# Mutating a minibinder against a sigma-70 region 2 protein

The target is an RNA polymerase sigma-70 region 2 domain-containing protein from the Terrabacteria group, and the sequence used may cover just one domain.

Target sequence: MLQITEELVEKLRNKDEEAFQKIYNAYVKLIYHIAYSYTYNKEDAEDIVSEVFMKVMHSIHSYQENGKFKEWISMITRNVSLNFITRDKNKDIFKDDERIQKEKCNHSSNNEMIMMFEEFLDKDTTSIMILRFIYNYKFKDIAVILNMTIGKVQSLYYDGLDKLRKVY

Starting binder: MSEERIEEVEELVQEAYEKLMDEAEEIADEDGDDEAAKREVRKIIFKAHVFVILFMAAKMDGDEELMDDVEEKLRKVL

The site is mostly helical. Target residues M113, M116, F117, F120, F133, L161, L164 and V167 form a hydrophobic surface, accompanied by the charged E112, E119, R132 and R165 and by Y157, Y158 and the terminal Y168. The 78-residue binder initially meets it with helices 2 and 3.

All structures and binding outcomes here are computed, and none comes from an experiment. Each candidate carries mutations in the binder and is compared with the baseline, the best design up to that point.

## D to I at position 69 and K to V at position 73

On binder helix 3, D69 forms a salt bridge with target R165 and a hydrogen bond to target Y168, while K73 lies against the same tyrosine. Predicted binding is reduced when both are replaced, and the baseline stays.

The candidate has no reliable pose. Isoleucine cannot make aspartate's polar bonds, a plausible cause, but the mutations are not separated.

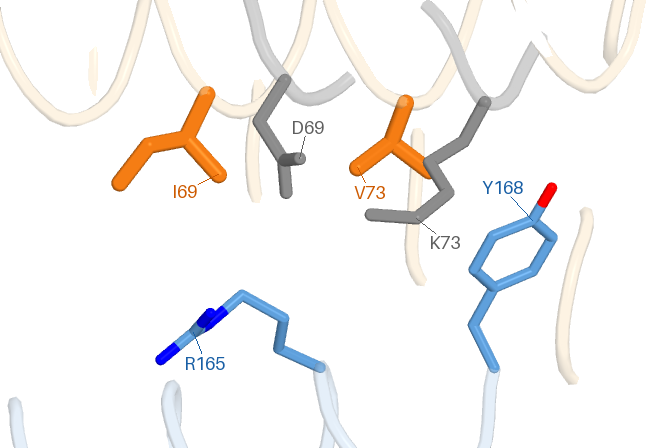
D to I at position 69 and K to V at position 73 near target R165 and Y168, with old side chains gray, new ones orange and target residues blue. Only one of the repeated predictions is pictured each time, with dashes for its possible hydrogen bonds; the text counts only contacts that most of the models share.

## I to S at position 53 and M to D at position 60

Both positions are on binder helix 2. I53 nestles among target M113, F117, F133 and L164, and M60 touches target R132 and F133. The predicted effect is strongly negative, so neither mutation is kept.

The binder cannot be placed with confidence. Both changes trade nonpolar bulk for small polar groups, which may leave the hydrophobic surface poorly covered.

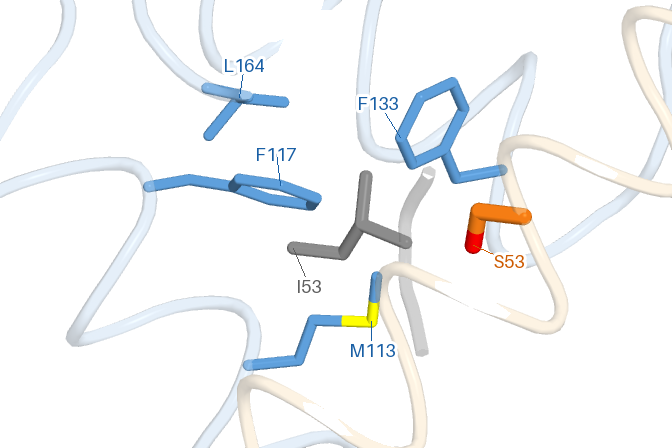
I to S at position 53, with target M113, F117, F133 and L164.

## H to S at position 49

Binder H49, on helix 2, rests against target E112 and M113. With serine, predicted binding is essentially unchanged, and the baseline keeps histidine.

S49 makes no lasting contact with the target, which suggests that the ring contributes little overall.

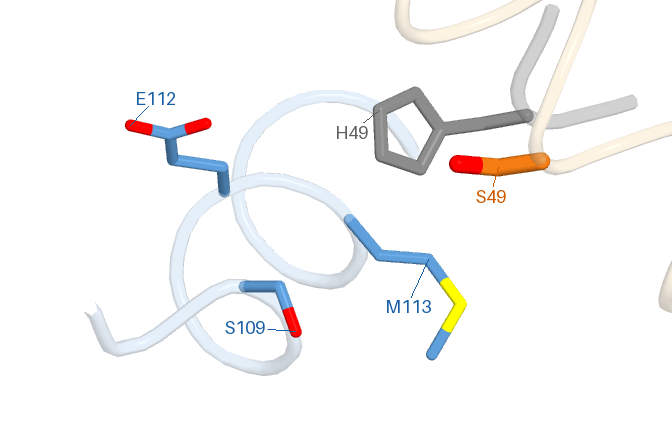
H to S at position 49, with target S109, E112 and M113.

## D to E at position 69

This mutation lengthens the binder acid that bonds to target R165 and Y168. The candidate is predicted to bind better and becomes the baseline.

E69 keeps both bonds and also packs against Y168, although binder L66 loses touch with R165. The extra methylene probably adds surface against the ring while preserving the charge pair.

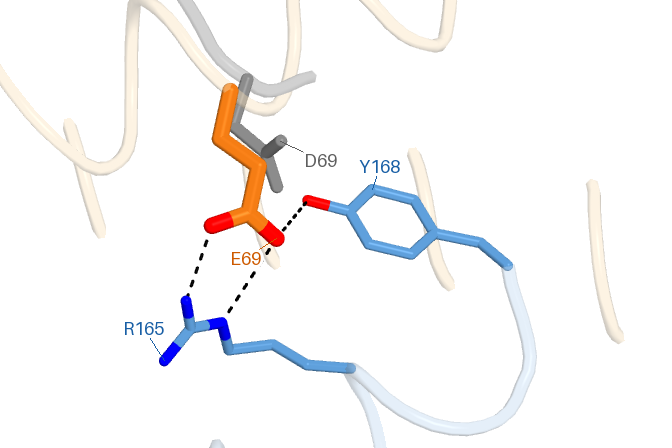
D to E at position 69, with target R165 and Y168.

## D to Y at position 61

On binder helix 2, D61 forms a salt bridge with target R132, and both hydrogen-bonds to and touches target Y157. Tyrosine is predicted to be severely damaging and is discarded.

No dependable pose emerges. Losing the charge beside an arginine, fitting a large ring into an aspartate's space, or both could be responsible.

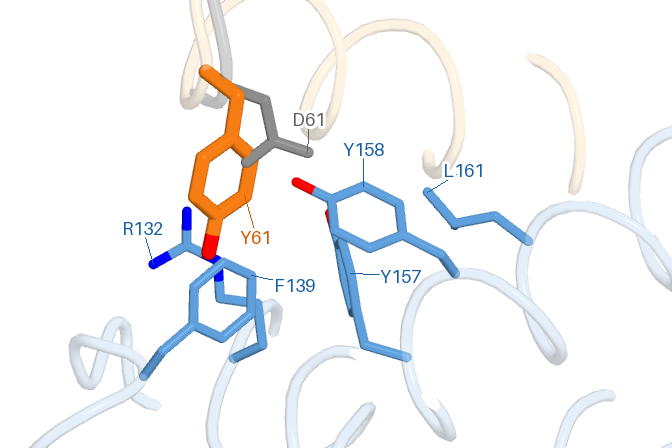
D to Y at position 61, laid onto the earlier design's pose, with target R132, F139, Y157, Y158 and L161.

## V to L at position 70

Binder V70, on helix 3, leans on target Y168. The leucine candidate is inferior by the score, so valine stays.

L70 still touches Y168, and binder L66 regains target R165. These contacts do not explain the decline.

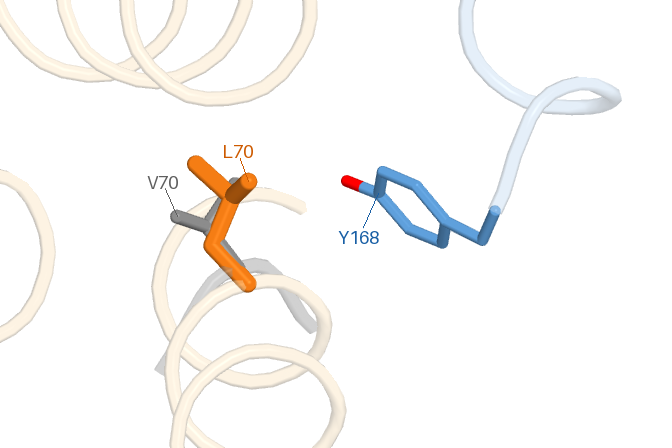
V to L at position 70, with target Y168.

## M to F at position 56 and V to A at position 70

Binder M56, on helix 2, meets target F133, and binder V70 meets target Y168. Predicted binding is greatly reduced, and the pair is dropped.

F56 still reaches F133, but A70 has no steady target contact. Binder F46 and V50 lose target V167, and binder F51 loses Y168. Meanwhile F46 gains target M115 and E119, and binder K43 gains a backbone hydrogen bond with Y168. Looser packing around the target's terminus may be the cost, though either mutation could cause it.

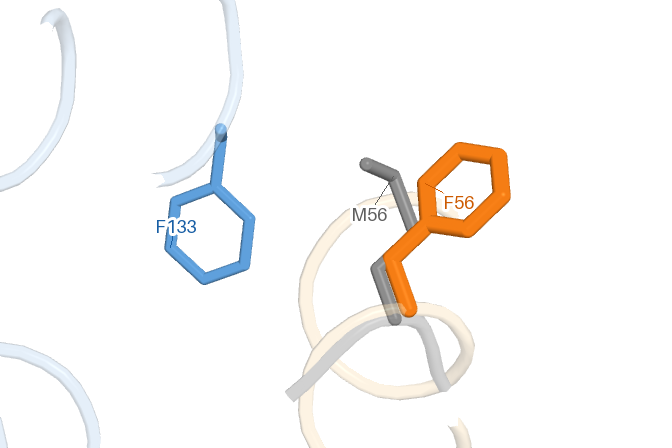
M to F at position 56, with target F133.

## F to V at position 51 and E to Q at position 69

Binder F51, on helix 2, and E69 both touch target Y168, and E69 also bonds to it and to target R165. This candidate is predicted to bind far worse, leaving the baseline in place.

Its pose is too uncertain to interpret. Glutamine removes the charge and valine removes an aromatic ring. Both candidates lacking an acid at position 69 fare poorly, but each carries a second mutation.

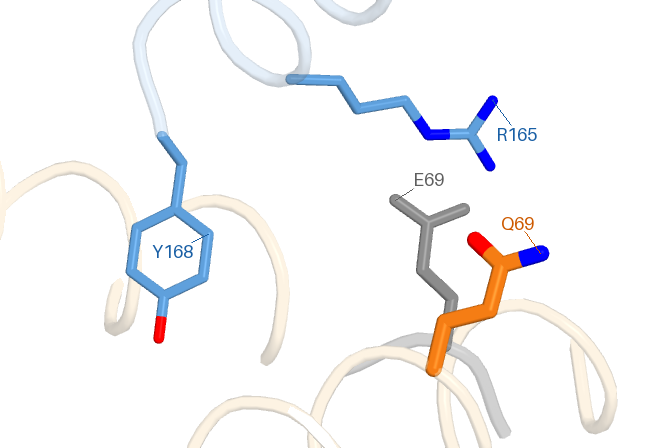
E to Q at position 69, with target R165 and Y168.

## F to N at position 46

Binder F46, on helix 2, covers target M116, F120 and V167. Asparagine is predicted to be advantageous and enters the baseline.

N46 gives up V167, retains M116 and F120, and hydrogen-bonds to target E119. Binder I45, V50 and L66 gain target E112, M116 and R165, respectively. An amide likely suits this border between hydrophobic and acidic surface, and its smaller size may let the helix settle closer.

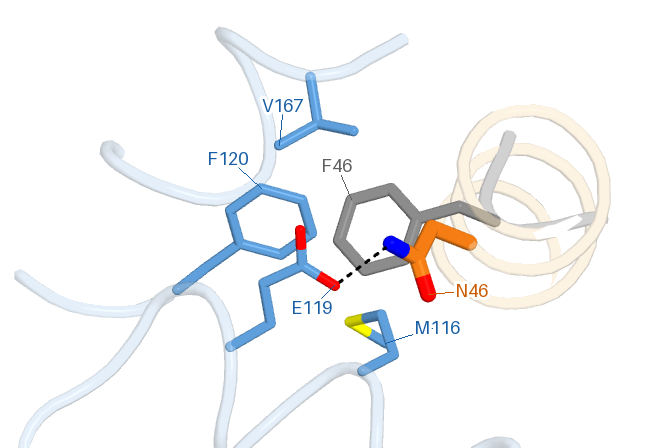
F to N at position 46, with target M116, E119, F120 and V167.

## V to I at position 50

Binder V50, on helix 2, sits among target M116, L164, V167 and Y168. Isoleucine is predicted to be tolerated without a clear gain, so the baseline retains valine.

I50 additionally reaches target F120, and binder K43 and K73 gain backbone hydrogen bonds with Y168. However, binder F51 and L54 lose Y168, and binder D61 stops packing against target Y157. The gains and losses may cancel.

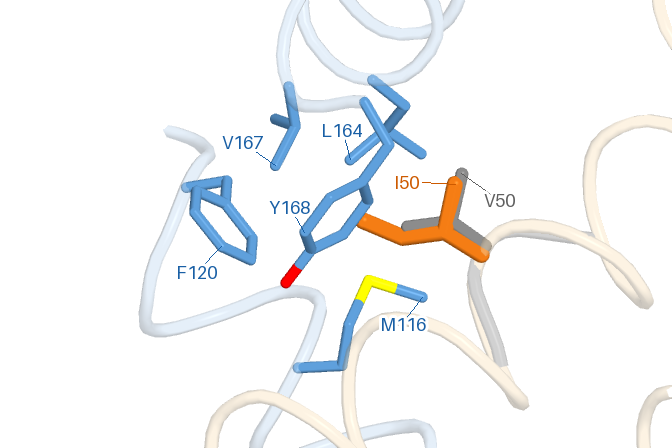
V to I at position 50, with target M116, F120, L164, V167 and Y168.

## M to R at position 56

Binder M56 lies against target F133. The predicted effect of arginine is about neutral, and the mutation is not carried forward.

R56 touches the same ring. Its long, flexible side chain can probably stand in for methionine's while keeping the charge exposed to water.

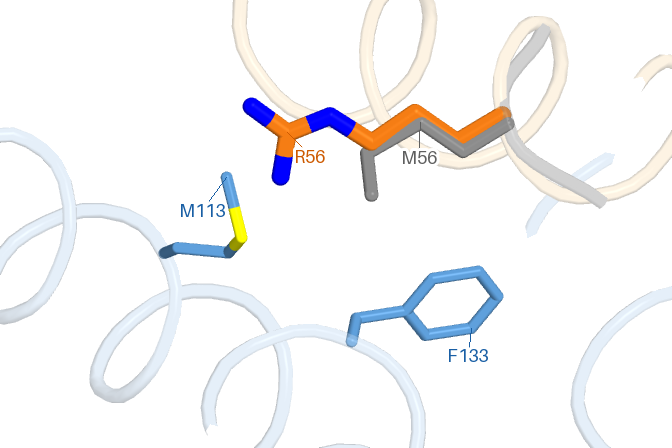
M to R at position 56, with target M113 and F133.

## M to D at position 60

Here binder M60, which contacts target R132 and F133, is mutated alone. Predicted binding is virtually unchanged, and methionine stays.

D60 forms a salt bridge with R132. Binder D61 loses its bonds to R132 and target Y157, instead bonding to and touching target Y158. Binder A57 loses F133, and binder R42 gains target M115. One salt bridge seems simply to replace another. The result points to serine at position 53 as the likelier problem in the earlier pair, although the baseline has since changed.

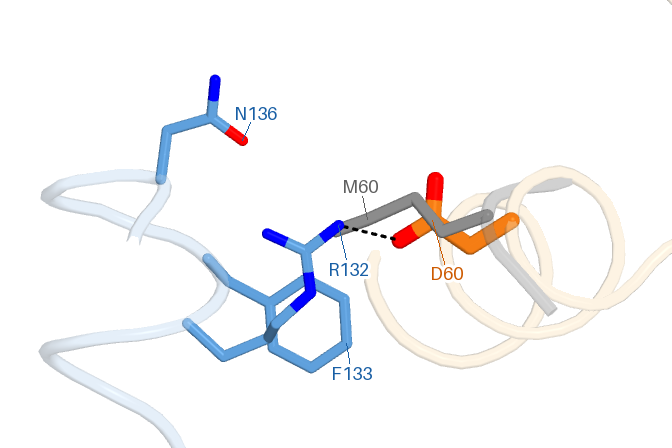
M to D at position 60, with target R132, F133 and N136.

## M to K at position 21 and H to A at position 49

Binder M21, on helix 1, has no stable target contact, while binder H49 touches target E112 and M113. Predicted binding is improved, and both mutations join the baseline.

K21 also stays clear of the target. A49 packs against M113 and target M116, binder Y17 gains a hydrogen bond to E112, and binder D61 loses its packing against target Y157. Alanine favors helices and may fit the methionines better than either histidine or serine, but an indirect contribution from K21 cannot be excluded.

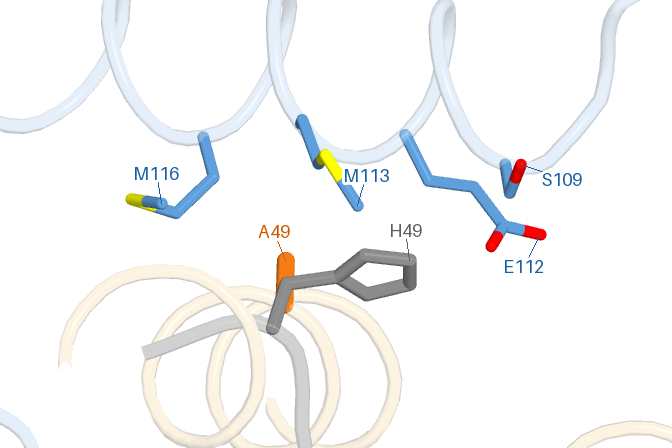
H to A at position 49, with target S109, E112, M113 and M116.

## V to M at position 52 and L to F at position 54

On binder helix 2, V52 only grazes target M113, while L54 contacts target L164, R165 and Y168. The predicted effect is negative, and the baseline stands.

M52 now packs against M113, and F54 adds target L161. Binder Y17, A49 and I53 gain target S109, E112 and L164, respectively. Yet binder N46 loses target M116, L66 loses R165, and E69 loses its hydrogen bond to Y168. Added bulk at either position may shift the binder.

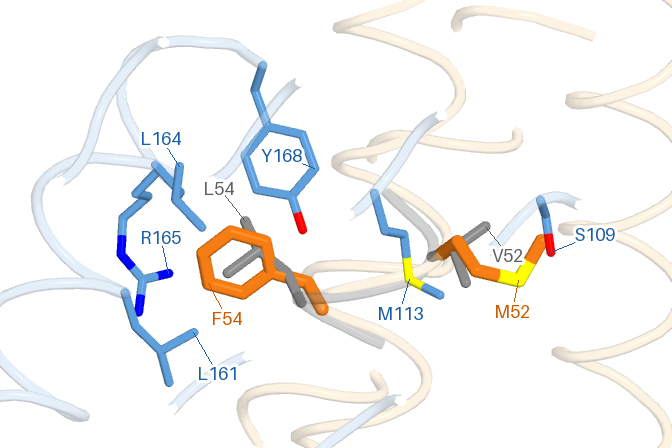
V to M at position 52 and L to F at position 54, with target S109, M113, L161, L164, R165 and Y168.

## V to L at position 52

Binder V52, in faint contact with target M113, is now mutated alone. The candidate is predicted to bind worse and is set aside.

L52 packs against M113, but binder L54, L66 and V70 lose target L164, R165 and Y168, respectively. As with methionine, a longer side chain here may disturb the fit farther along the site.

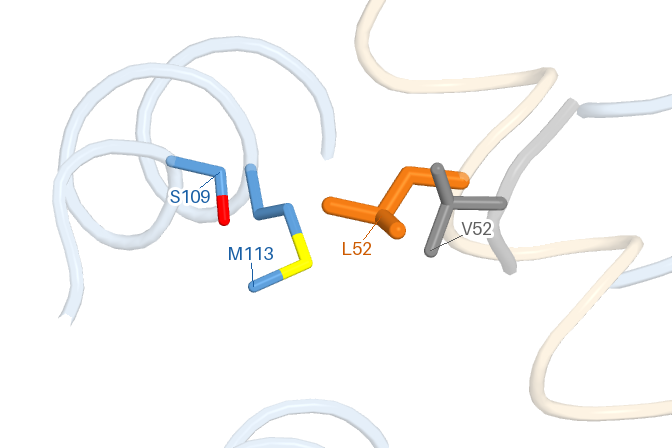
V to L at position 52, with target S109 and M113.

## The final design

The best design combines M to K at position 21, F to N at position 46, H to A at position 49 and D to E at position 69. It is predicted to bind far better than the starting binder, with a confidently modelled interface.

Final binder: MSEERIEEVEELVQEAYEKLKDEAEEIADEDGDDEAAKREVRKIINKAAVFVILFMAAKMDGDEELMDEVEEKLRKVL

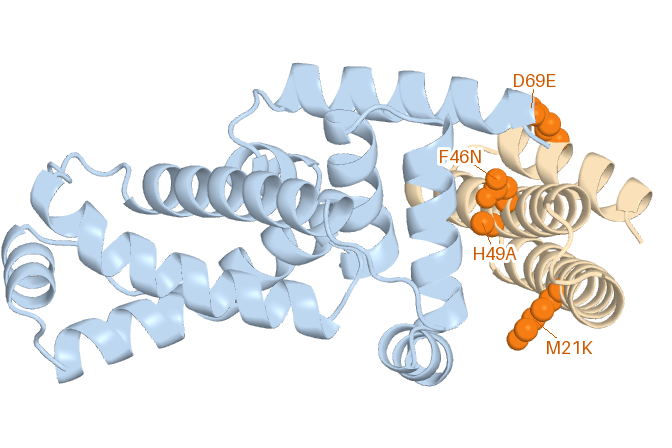
The whole final complex, with the target pale blue, the binder pale orange and side chains that differ from the start as orange spheres.

## What this target wants from a binder

The predictions favor a nonpolar face on binder helix 2, with V50, I53, L54 and A57 covering the target's hydrophobic surface from M113 to L164. Binder K47, F51, V70 and K73 surround target Y168.

They also favor acids facing the target's arginines: D61 for R132 and E69 for R165, where glutamate outperforms aspartate. Asparagine at binder position 46 suits target E119, which also forms a salt bridge with binder R42. Alanine at position 49 is favored in combination with lysine at 21. Isoleucine at 50, arginine at 56 and aspartate at 60 are each tolerated.

The predictions argue against tyrosine at binder position 61, longer side chains at 52 and leucine at 70. Less certainly, because these were only tested in pairs, they discourage serine at 53, uncharged residues at 69 and smaller side chains around target Y168.